# Fitting a Nanobody to a Mixed Surface on Archaeal NusA

A binder that covers hydrophobic side chains must also accommodate the polar groups around them, which lose water when buried. This site on the probable transcription termination protein NusA from Archaea posed that problem, with leucine, methionine and phenylalanine lying among glutamines and charged residues. The structures here were modeled rather than measured, so every effect on binding is a prediction.

Target sequence: MPTLSNEDLQAISLFGQMTGAHATDFLQSEDTVFFVVDKGEIGRAIGKQGANIERLRKAFGKPVELAETADSLDAFLRGIFLPAQIKDIKLMEKNGKKTVNVTVEGKDKGLAIGRGGARIKKARLLAKRQYDVEDVKIS

Starting nanobody: QVQLVESGGGLVQPRGSLRLSCAASGFTLKNYIMSWYRQAPGKEREMVSTITADGVYANYSDSVKGRFTISRDNAKNTVYLHMNSLKPEDTAVYYCNALIGGERPWGQGTQVTVSS

This is the structural model for those sequences.
């Protein structure tokens, strides 16, 4: 279980107040904040017609990205890469370092990477945070 | 130059009230979730209260809930902490900073002393 600072807990509390959904983790990059939401609650977090996600963007003053908890690394990553068609996910471990190769349908490679690499960056950040994965590669 | 300047502290009797201000220069507060923190001698800095960038939602630590109110005036680039029913345990240096969105230099803080 990732360690949460007091600041992280406050961000999670605000998230819950605003959306009615429960987040289990919070983290940020230079220009985006991320919440990992309880299984089955991501729709509530987004809200009808995206109302809650828009409210979050205003309240946090920056883009907000969501991911859903899952029972496995495989399911977690498949959720992050939606709607890209995933052919295979292989975990490799060398010298104690975990790397994941994600094979996508050829037509979906650009979708899996995302605009400006946003989706693959999200996957790398969250897989490292949640599963101690050092890298995620698309093939 | 980015600065956060806290003010409004002082010596106050128990059950008294005090209003702290946090003025920002060199950046615009309206894009940031802002928090008040405090640090008593020999203790770690602790979060007291947090307010969303738009001012609509706020949270409080259990120790101050019901006694303190955080607010902001984005037109004045300022965040406030209104403290009621003050206790000796509230004695600390109070600081403001952004909750998230990159590192900001800490200000010097403002001393609040509640006599015992």
């Amino acid at each position: 279980m990732p360690t949460l600072s007091n600041e992280d807990l406050q961000a999670i509390s605000l998230f819950g107040q605003m959306t009615g959904a429960h987040a289990t983790d919070f983290l940020q990059s230079e220009d985006t904040v991320f919440f990992v939401v309880d299984k089955g609650e991501i729709g509530r977090a987004i809200g009808k017609q995206g109302a809650n996600i828009e409210r979050l963007r205003k309240a946090f003053g920056k883009p907000v990205e969501l991911a859903e908890t899952a029972d496995s690394l495989d399911a977690f990553l498949r959720g992050i890469f939606l709607p890209a068609q995933i052919k295979d996910i292989k975990l490799m471990e060398k010298n104690g370092k975990k790397t994941v190769n994600v094979t996508v349908e050829g037509k979906d490679k650009g979708l899996a990477i995302g605009r400006g690499g946003a989706r693959i960056k999200k996957a790398r950040l969250l897989a490292k945070r949640q599963y101690d994965v050092e890298d995620v590669k698309i093939s | 130059q980015v600065q956060l300047v806290e003010s409004g502290g002082g010596l106050v009797q128990p059950r008294g009230s005090l209003r702290l201000s946090c003025a920002a220069s060199g950046f615009t507060l309206k894009n940031y979730i802002m928090s008040w923190y405090r640090q008593a001698p020999g203790k770690e800095r602790e979060m007291v209260s947090t307010i969303t960038a738009d001012g609509v939602y706020a949270n409080y630590s259990d120790s101050v809930k019901g006694r303190f109110t955080i607010s902001r005036d984005n037109a004045k680039n300022t965040v406030y902490l209104h403290m009621n029913s003050l206790k000796p345990e509230d004695t600390a240096v109070y600081y403001c900073n952004a909750l998230i969105g990159g590192e900001r230099p800490w200000g010097q803080g403002t001393q609040v002393t509640v006599s015992s």

Numbering runs sequentially along each chain, without an antibody scheme. Each mutant was made from, and compared with, the best design so far, called the parent sequence. Swaps always refer to the binder.

## 1. D54T, Y57V and L99I

In CDR2, D54 grazed target K58 and A59, while Y57 lay against target Q17, M18 and R55. In CDR3, L99 rested on target E7 and Q10. With these swaps, the predicted association deteriorated sharply, and the parent sequence stayed.

No reliable pose emerged. Valine may have lacked the reach of the tyrosine ring, but the three swaps could not be separated.

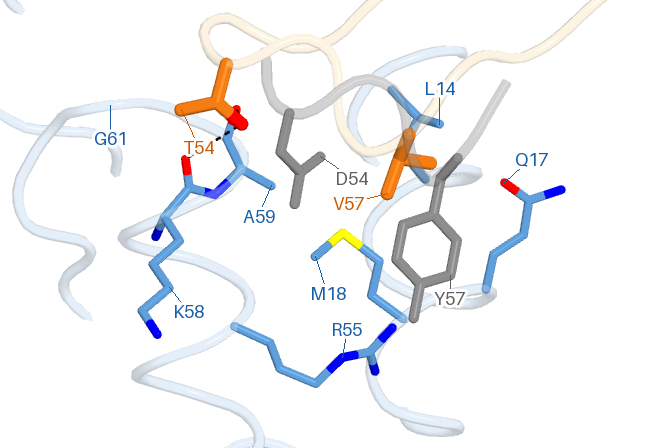
Y57V and D54T near target Q17, M18, R55, K58 and A59, with old side chains gray, new ones orange and target residues blue. Each close-up shows one of several predicted models, with close polar atoms joined by dashes; only those that persist from model to model count as bonds in the text.

## 2. I33G

I33, in CDR1, sat against the hydrophobic patch formed by target L14, A59 and F60. The modeled interaction of the I33G mutant lost much of its strength against the parent sequence, and the swap was dropped.

The binder found no convincing placement. Glycine has no side chain, so it probably left a hollow over the patch.

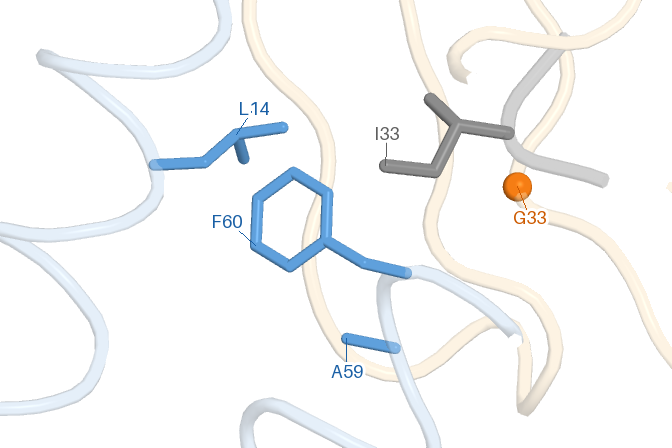
I33G beside target L14, A59 and F60.

## 3. A58T

A58, in CDR2, only brushed target Q17. For A58T, binding was expected to rise, and this mutant became the parent sequence.

Threonine made equally faint contact. Nearby, binder Y57 gained a hydrogen bond to target R55, while binder N59 lost one to target Q17. Threonine suits extended backbones and may have adjusted its neighbors, though its own contacts did not explain the gain.

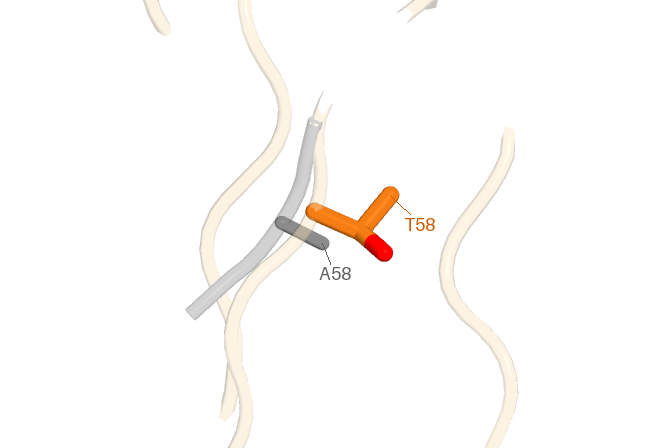
A58T, with no target residue close enough to be drawn.

## 4. G101A and E103G

In CDR3, G101 skimmed target Q28 and K62, and E103 had no lasting contact. Once both were swapped, computed binding diminished, and the pair was set aside.

A101 and binder I100 settled against target Q28, while G103 made no steady contact. Binder I33, Y57 and I100 lost their packing on target L14, Q17 and F26, respectively. Moving a glycine within the loop may have shifted the binder off these surfaces.

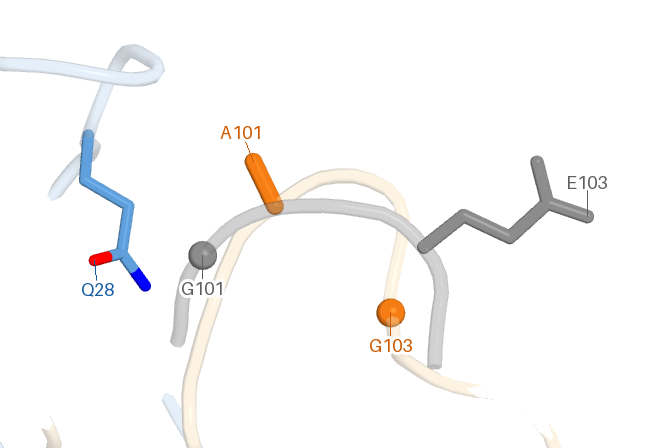
G101A and E103G with target Q28, the old binder laid onto the new pose.

## 5. I33K and I100L

I33 covered target L14 and F60, and I100, in CDR3, met target F26 and F60. With I33K and I100L, the modeled association weakened greatly, so neither was kept.

No dependable complex formed in the model. Burying a lysine charge against the hydrophobic patch seemed the likelier cost, although the leucine was not tested alone.

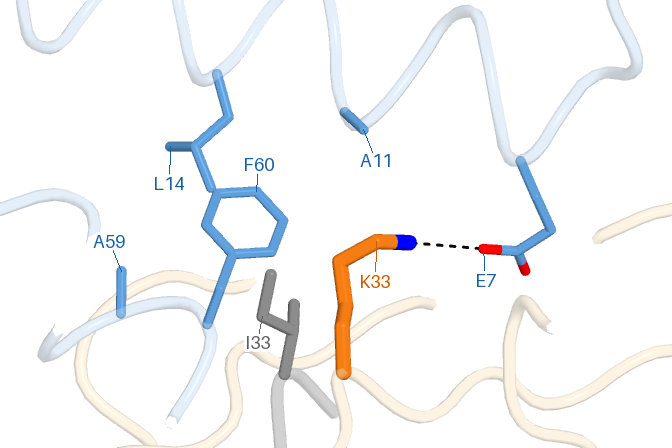
I33K near target E7, A11, L14, A59 and F60.

## 6. D54I, N59M and L99E

D54 leaned on target K58 and A59, N59 in CDR2 hydrogen-bonded to target S13, and L99 lay on target E7 and Q10. The predicted interaction of this mutant fell far short of the parent sequence, which was retained.

Its pose was uncertain. Glutamate would have brought like charge toward target E7, and methionine could not replace the amide's hydrogen bond. Any of the three swaps might have contributed.

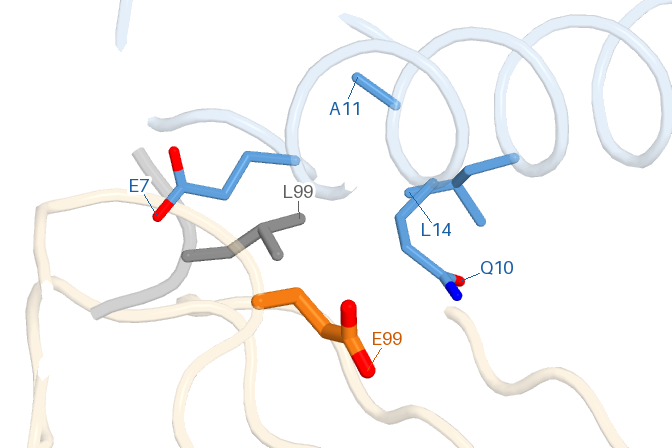
L99E near target E7, Q10, A11 and L14.

## 7. I33V, G101A and R104S

I33 rested on target L14 and F60, G101 lightly touched target Q28 and K62, and R104 in CDR3 had no steady partner. For this combination, the model expected binding to rise, and all three swaps entered the parent sequence.

V33 kept target F60, A101 packed against target Q28 and S29, and S104 stayed free. Binder L99 gave up target Q10 for the rings of target F26 and F60, while binder I100 left target F26. Binder framework residue Y37 took over from M47 in packing on target E7.

A smaller but still hydrophobic residue at 33 may have let the leucine settle onto the aromatic surface. No swap earned separate credit, and G101A had also appeared in the less favorable mutant 4.

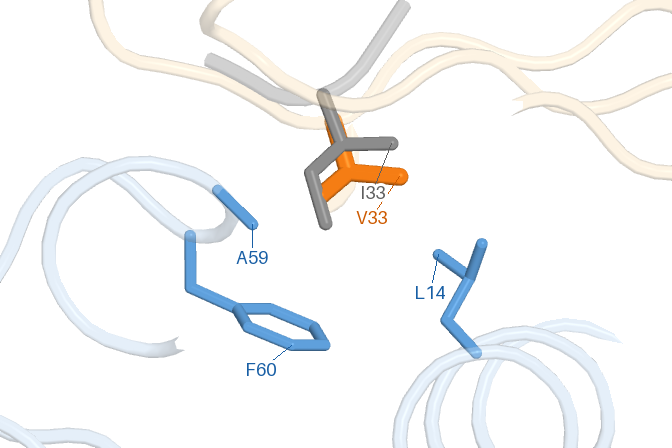
I33V beside target L14, A59 and F60.

## 8. Y57Q

Y57 spread across target Q17, M18 and R55 and hydrogen-bonded to the arginine. When it became glutamine, predicted binding was greatly diminished, and tyrosine was kept.

Q57 hydrogen-bonded to target Q17 but lost the ring's packing. Binder Y37 and N97 gained hydrogen bonds to target Q10 and E7, respectively, while binder N59 lost its bond to target S13. The new polar contacts apparently could not replace a broad ring lying over methionine and arginine.

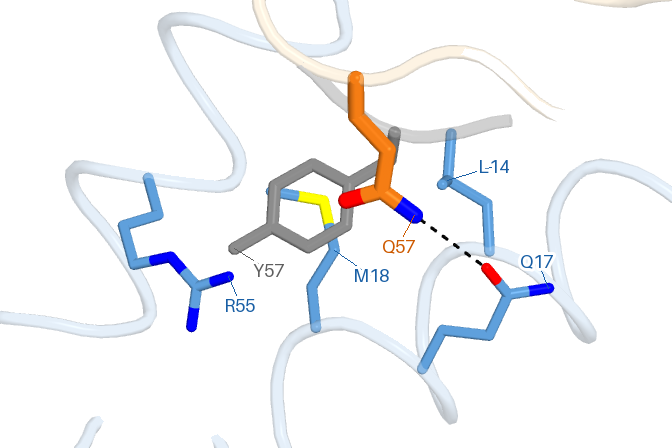
Y57Q near target L14, Q17, M18 and R55.

## 9. S35R

S35, in CDR1, had no persistent contact with the target. With S35R, the computed association deteriorated severely, and the swap was discarded.

Arginine did form a salt bridge with target E7 and a hydrogen bond to target Q10. However, binder Y37, M47 and Y57 lost packing on target E7, Q10 and Q17, respectively. Despite further new contacts elsewhere, accommodating the long side chain probably disturbed a better fit.

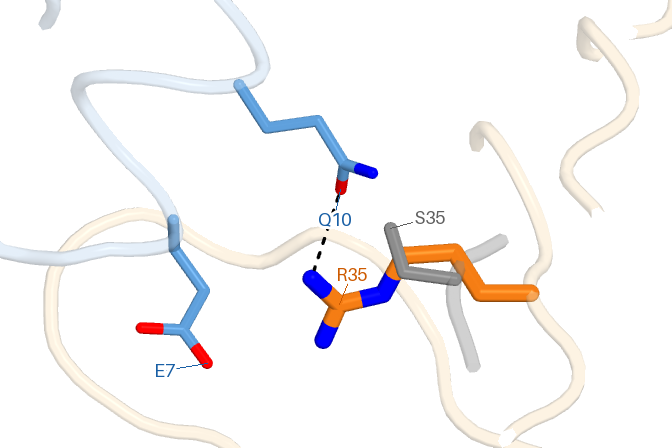
S35R with target E7 and Q10.

## 10. L29I and I100K

L29, in CDR1, made no steady contact, and I100 by now only grazed target Q28. The modeled interaction of this mutant gained strength over the parent sequence, and both swaps were carried forward.

I29 remained out of contact, while K100 hydrogen-bonded to target Q28 through backbone. Lysine may have suited a position that no longer covered the phenylalanines, but no salt bridge appeared, and an indirect effect of L29I remained possible.

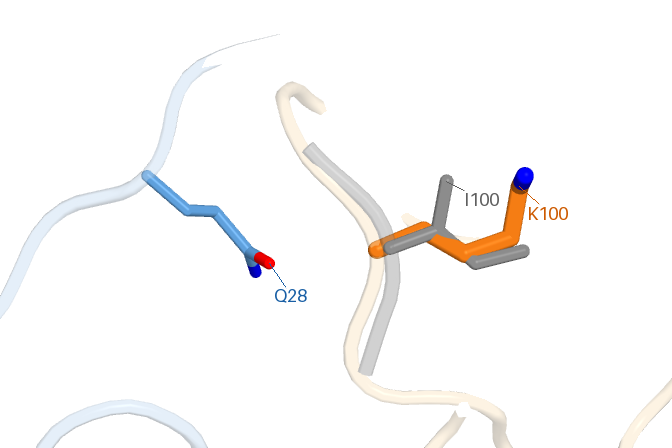
I100K beside target Q28.

## 11. Y32H, D54E and Y57F

Y32, in CDR1, brushed target F60 and K62, and D54 rested on target K58. Y57 covered target Q17, M18 and R55, with a hydrogen bond to the last. For these swaps, binding was expected to fall, and the parent sequence stood.

H32 made no steady contact, and E54 reached target K58 and A59. F57 retained target M18 and R55 but lost target Q17 and the hydrogen bond. Binder K100 also lost its bond to target Q28. The missing tyrosine hydroxyl was a plausible cause, though not an isolated one.

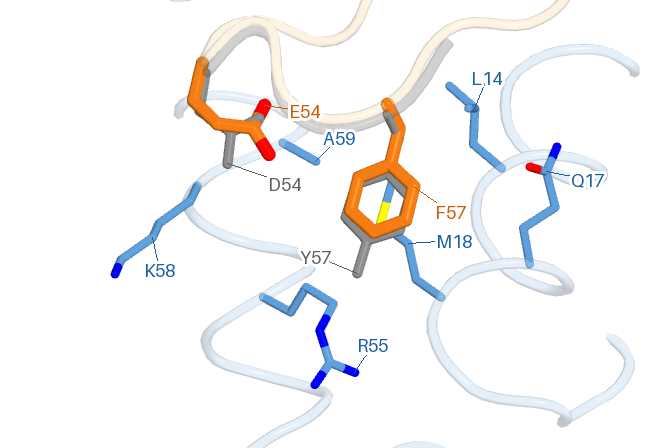
Y57F and D54E near target Q17, M18, R55, K58 and A59.

## 12. D54N, Y57L and T58K

D54 lay against target K58, Y57 held target Q17, M18 and R55, and T58 skimmed target Q17. In this mutant, predicted binding was diminished, and none of the swaps survived.

N54 still met target K58, whereas the new binder lysine had no steady partner. L57 packed on target L14 and Q17, leaving M18 and R55. Leucine seemed an incomplete substitute for tyrosine, though removing the acid beside target K58, or the threonine, may also have mattered.

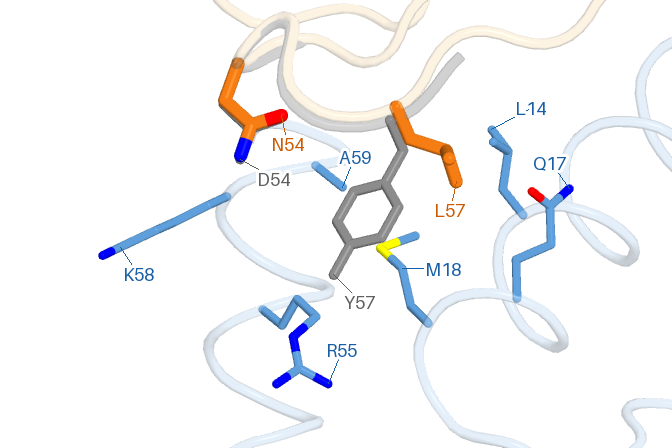
Y57L and D54N near target L14, Q17, M18, R55 and K58.

## 13. D54E and L99Q

D54 touched target K58. L99 packed against target E7, F26 and F60 and made a backbone hydrogen bond to target Q28. With D54E and L99Q, the modeled association worsened drastically, and both were rejected.

No trustworthy pose remained. Because mutant 11 had kept a pose with D54E, suspicion fell on the glutamine, whose amide would poorly replace leucine against aromatic rings.

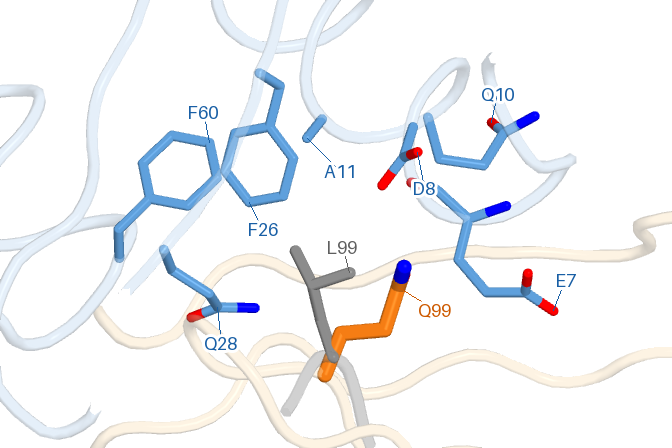
L99Q near target E7, F26, Q28 and F60, the mutant laid onto the earlier design's pose.

## 14. V33T, A53K and A101N

V33 covered target L14 and F60, A53 in CDR2 shared a backbone-to-backbone hydrogen bond with target A59, and A101 met target Q28 and S29. The predicted interaction lost a great deal of strength against the parent sequence, which remained in place.

The model could not place this binder with confidence. Threonine would have put a hydroxyl on the hydrophobic patch, and the larger residues may have crowded close approaches. Their separate effects were unresolved.

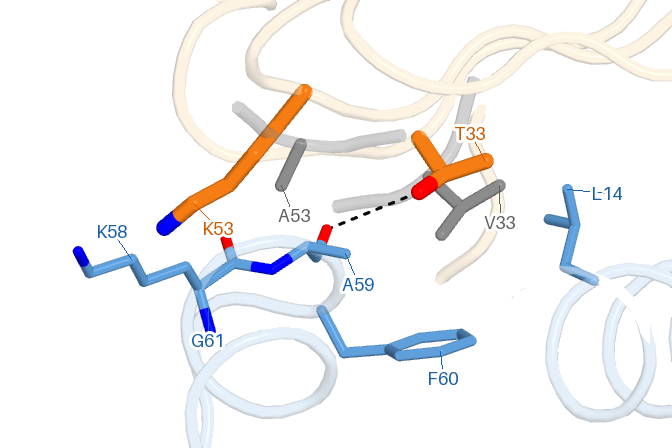
A53K and V33T near target L14, K58, A59, F60 and G61.

## 15. N31T

N31, in CDR1, made glancing contact with target F60, G61 and K62. For N31T, the model expected binding to hold at about the same level, and the parent sequence was unchanged.

T31 packed on target G61 and formed a backbone hydrogen bond with target K62. These contacts at the rim may simply have replaced equivalent ones with water.

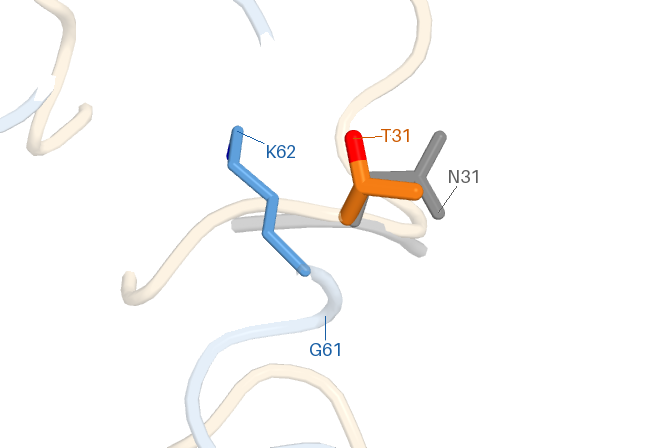
N31T beside target G61 and K62.

## 16. V33Q

V33 sat on target L14 and F60. With glutamine in its place, computed binding dropped steeply, and valine was retained.

No credible pose was found. A longer, polar side chain probably fitted the patch badly, consistent with the mutants carrying lysine or threonine here.

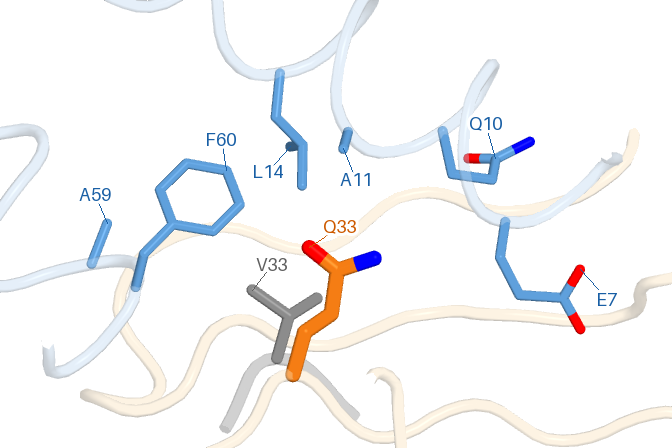
V33Q near target E7, Q10, A11, L14, A59 and F60.

## What the predictions favored

The best design was mutant 10, carrying L29I, I33V, A58T, I100K, G101A and R104S. It had a confidently modeled interface and was predicted to bind far better than the start.

Final nanobody: QVQLVESGGGLVQPRGSLRLSCAASGFTIKNYVMSWYRQAPGKEREMVSTITADGVYTNYSDSVKGRFTISRDNAKNTVYLHMNSLKPEDTAVYYCNALKAGESPWGQGTQVTVSS

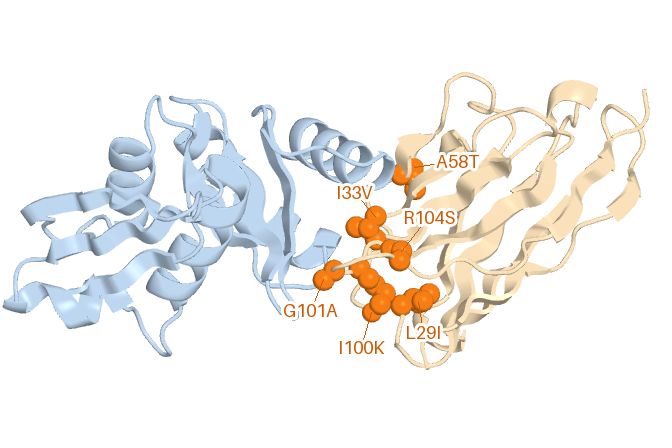
The final complex, with the target pale blue, the binder pale orange and side chains that differ from the start as orange spheres.

The predictions favored hydrophobic cover for target L14, F26 and F60, supplied by valine or isoleucine at binder position 33 and leucine at 99. At 57 they favored tyrosine, whose ring and hydroxyl suited target Q17, M18 and R55. Every replacement at 57 or 99 fared worse, although only Y57Q was tested alone.

Around these anchors, binder Y37 and M47 lay on target N6, E7 and Q10, T52 on target L14 and A59, and D54 on target K58. Backbone hydrogen bonds joined binder A53 to target A59, and binder L99 and K100 to target Q28. Threonine was preferred to alanine at binder position 58, and small A101 fitted against target Q28 and S29.

The models argued against glycine or polar side chains at binder position 33, polar ones at 99, loss of the tyrosine at 57, and a bulky arginine at 35. On this surface, an added hydrogen bond or salt bridge was not predicted to repay the loss of established packing.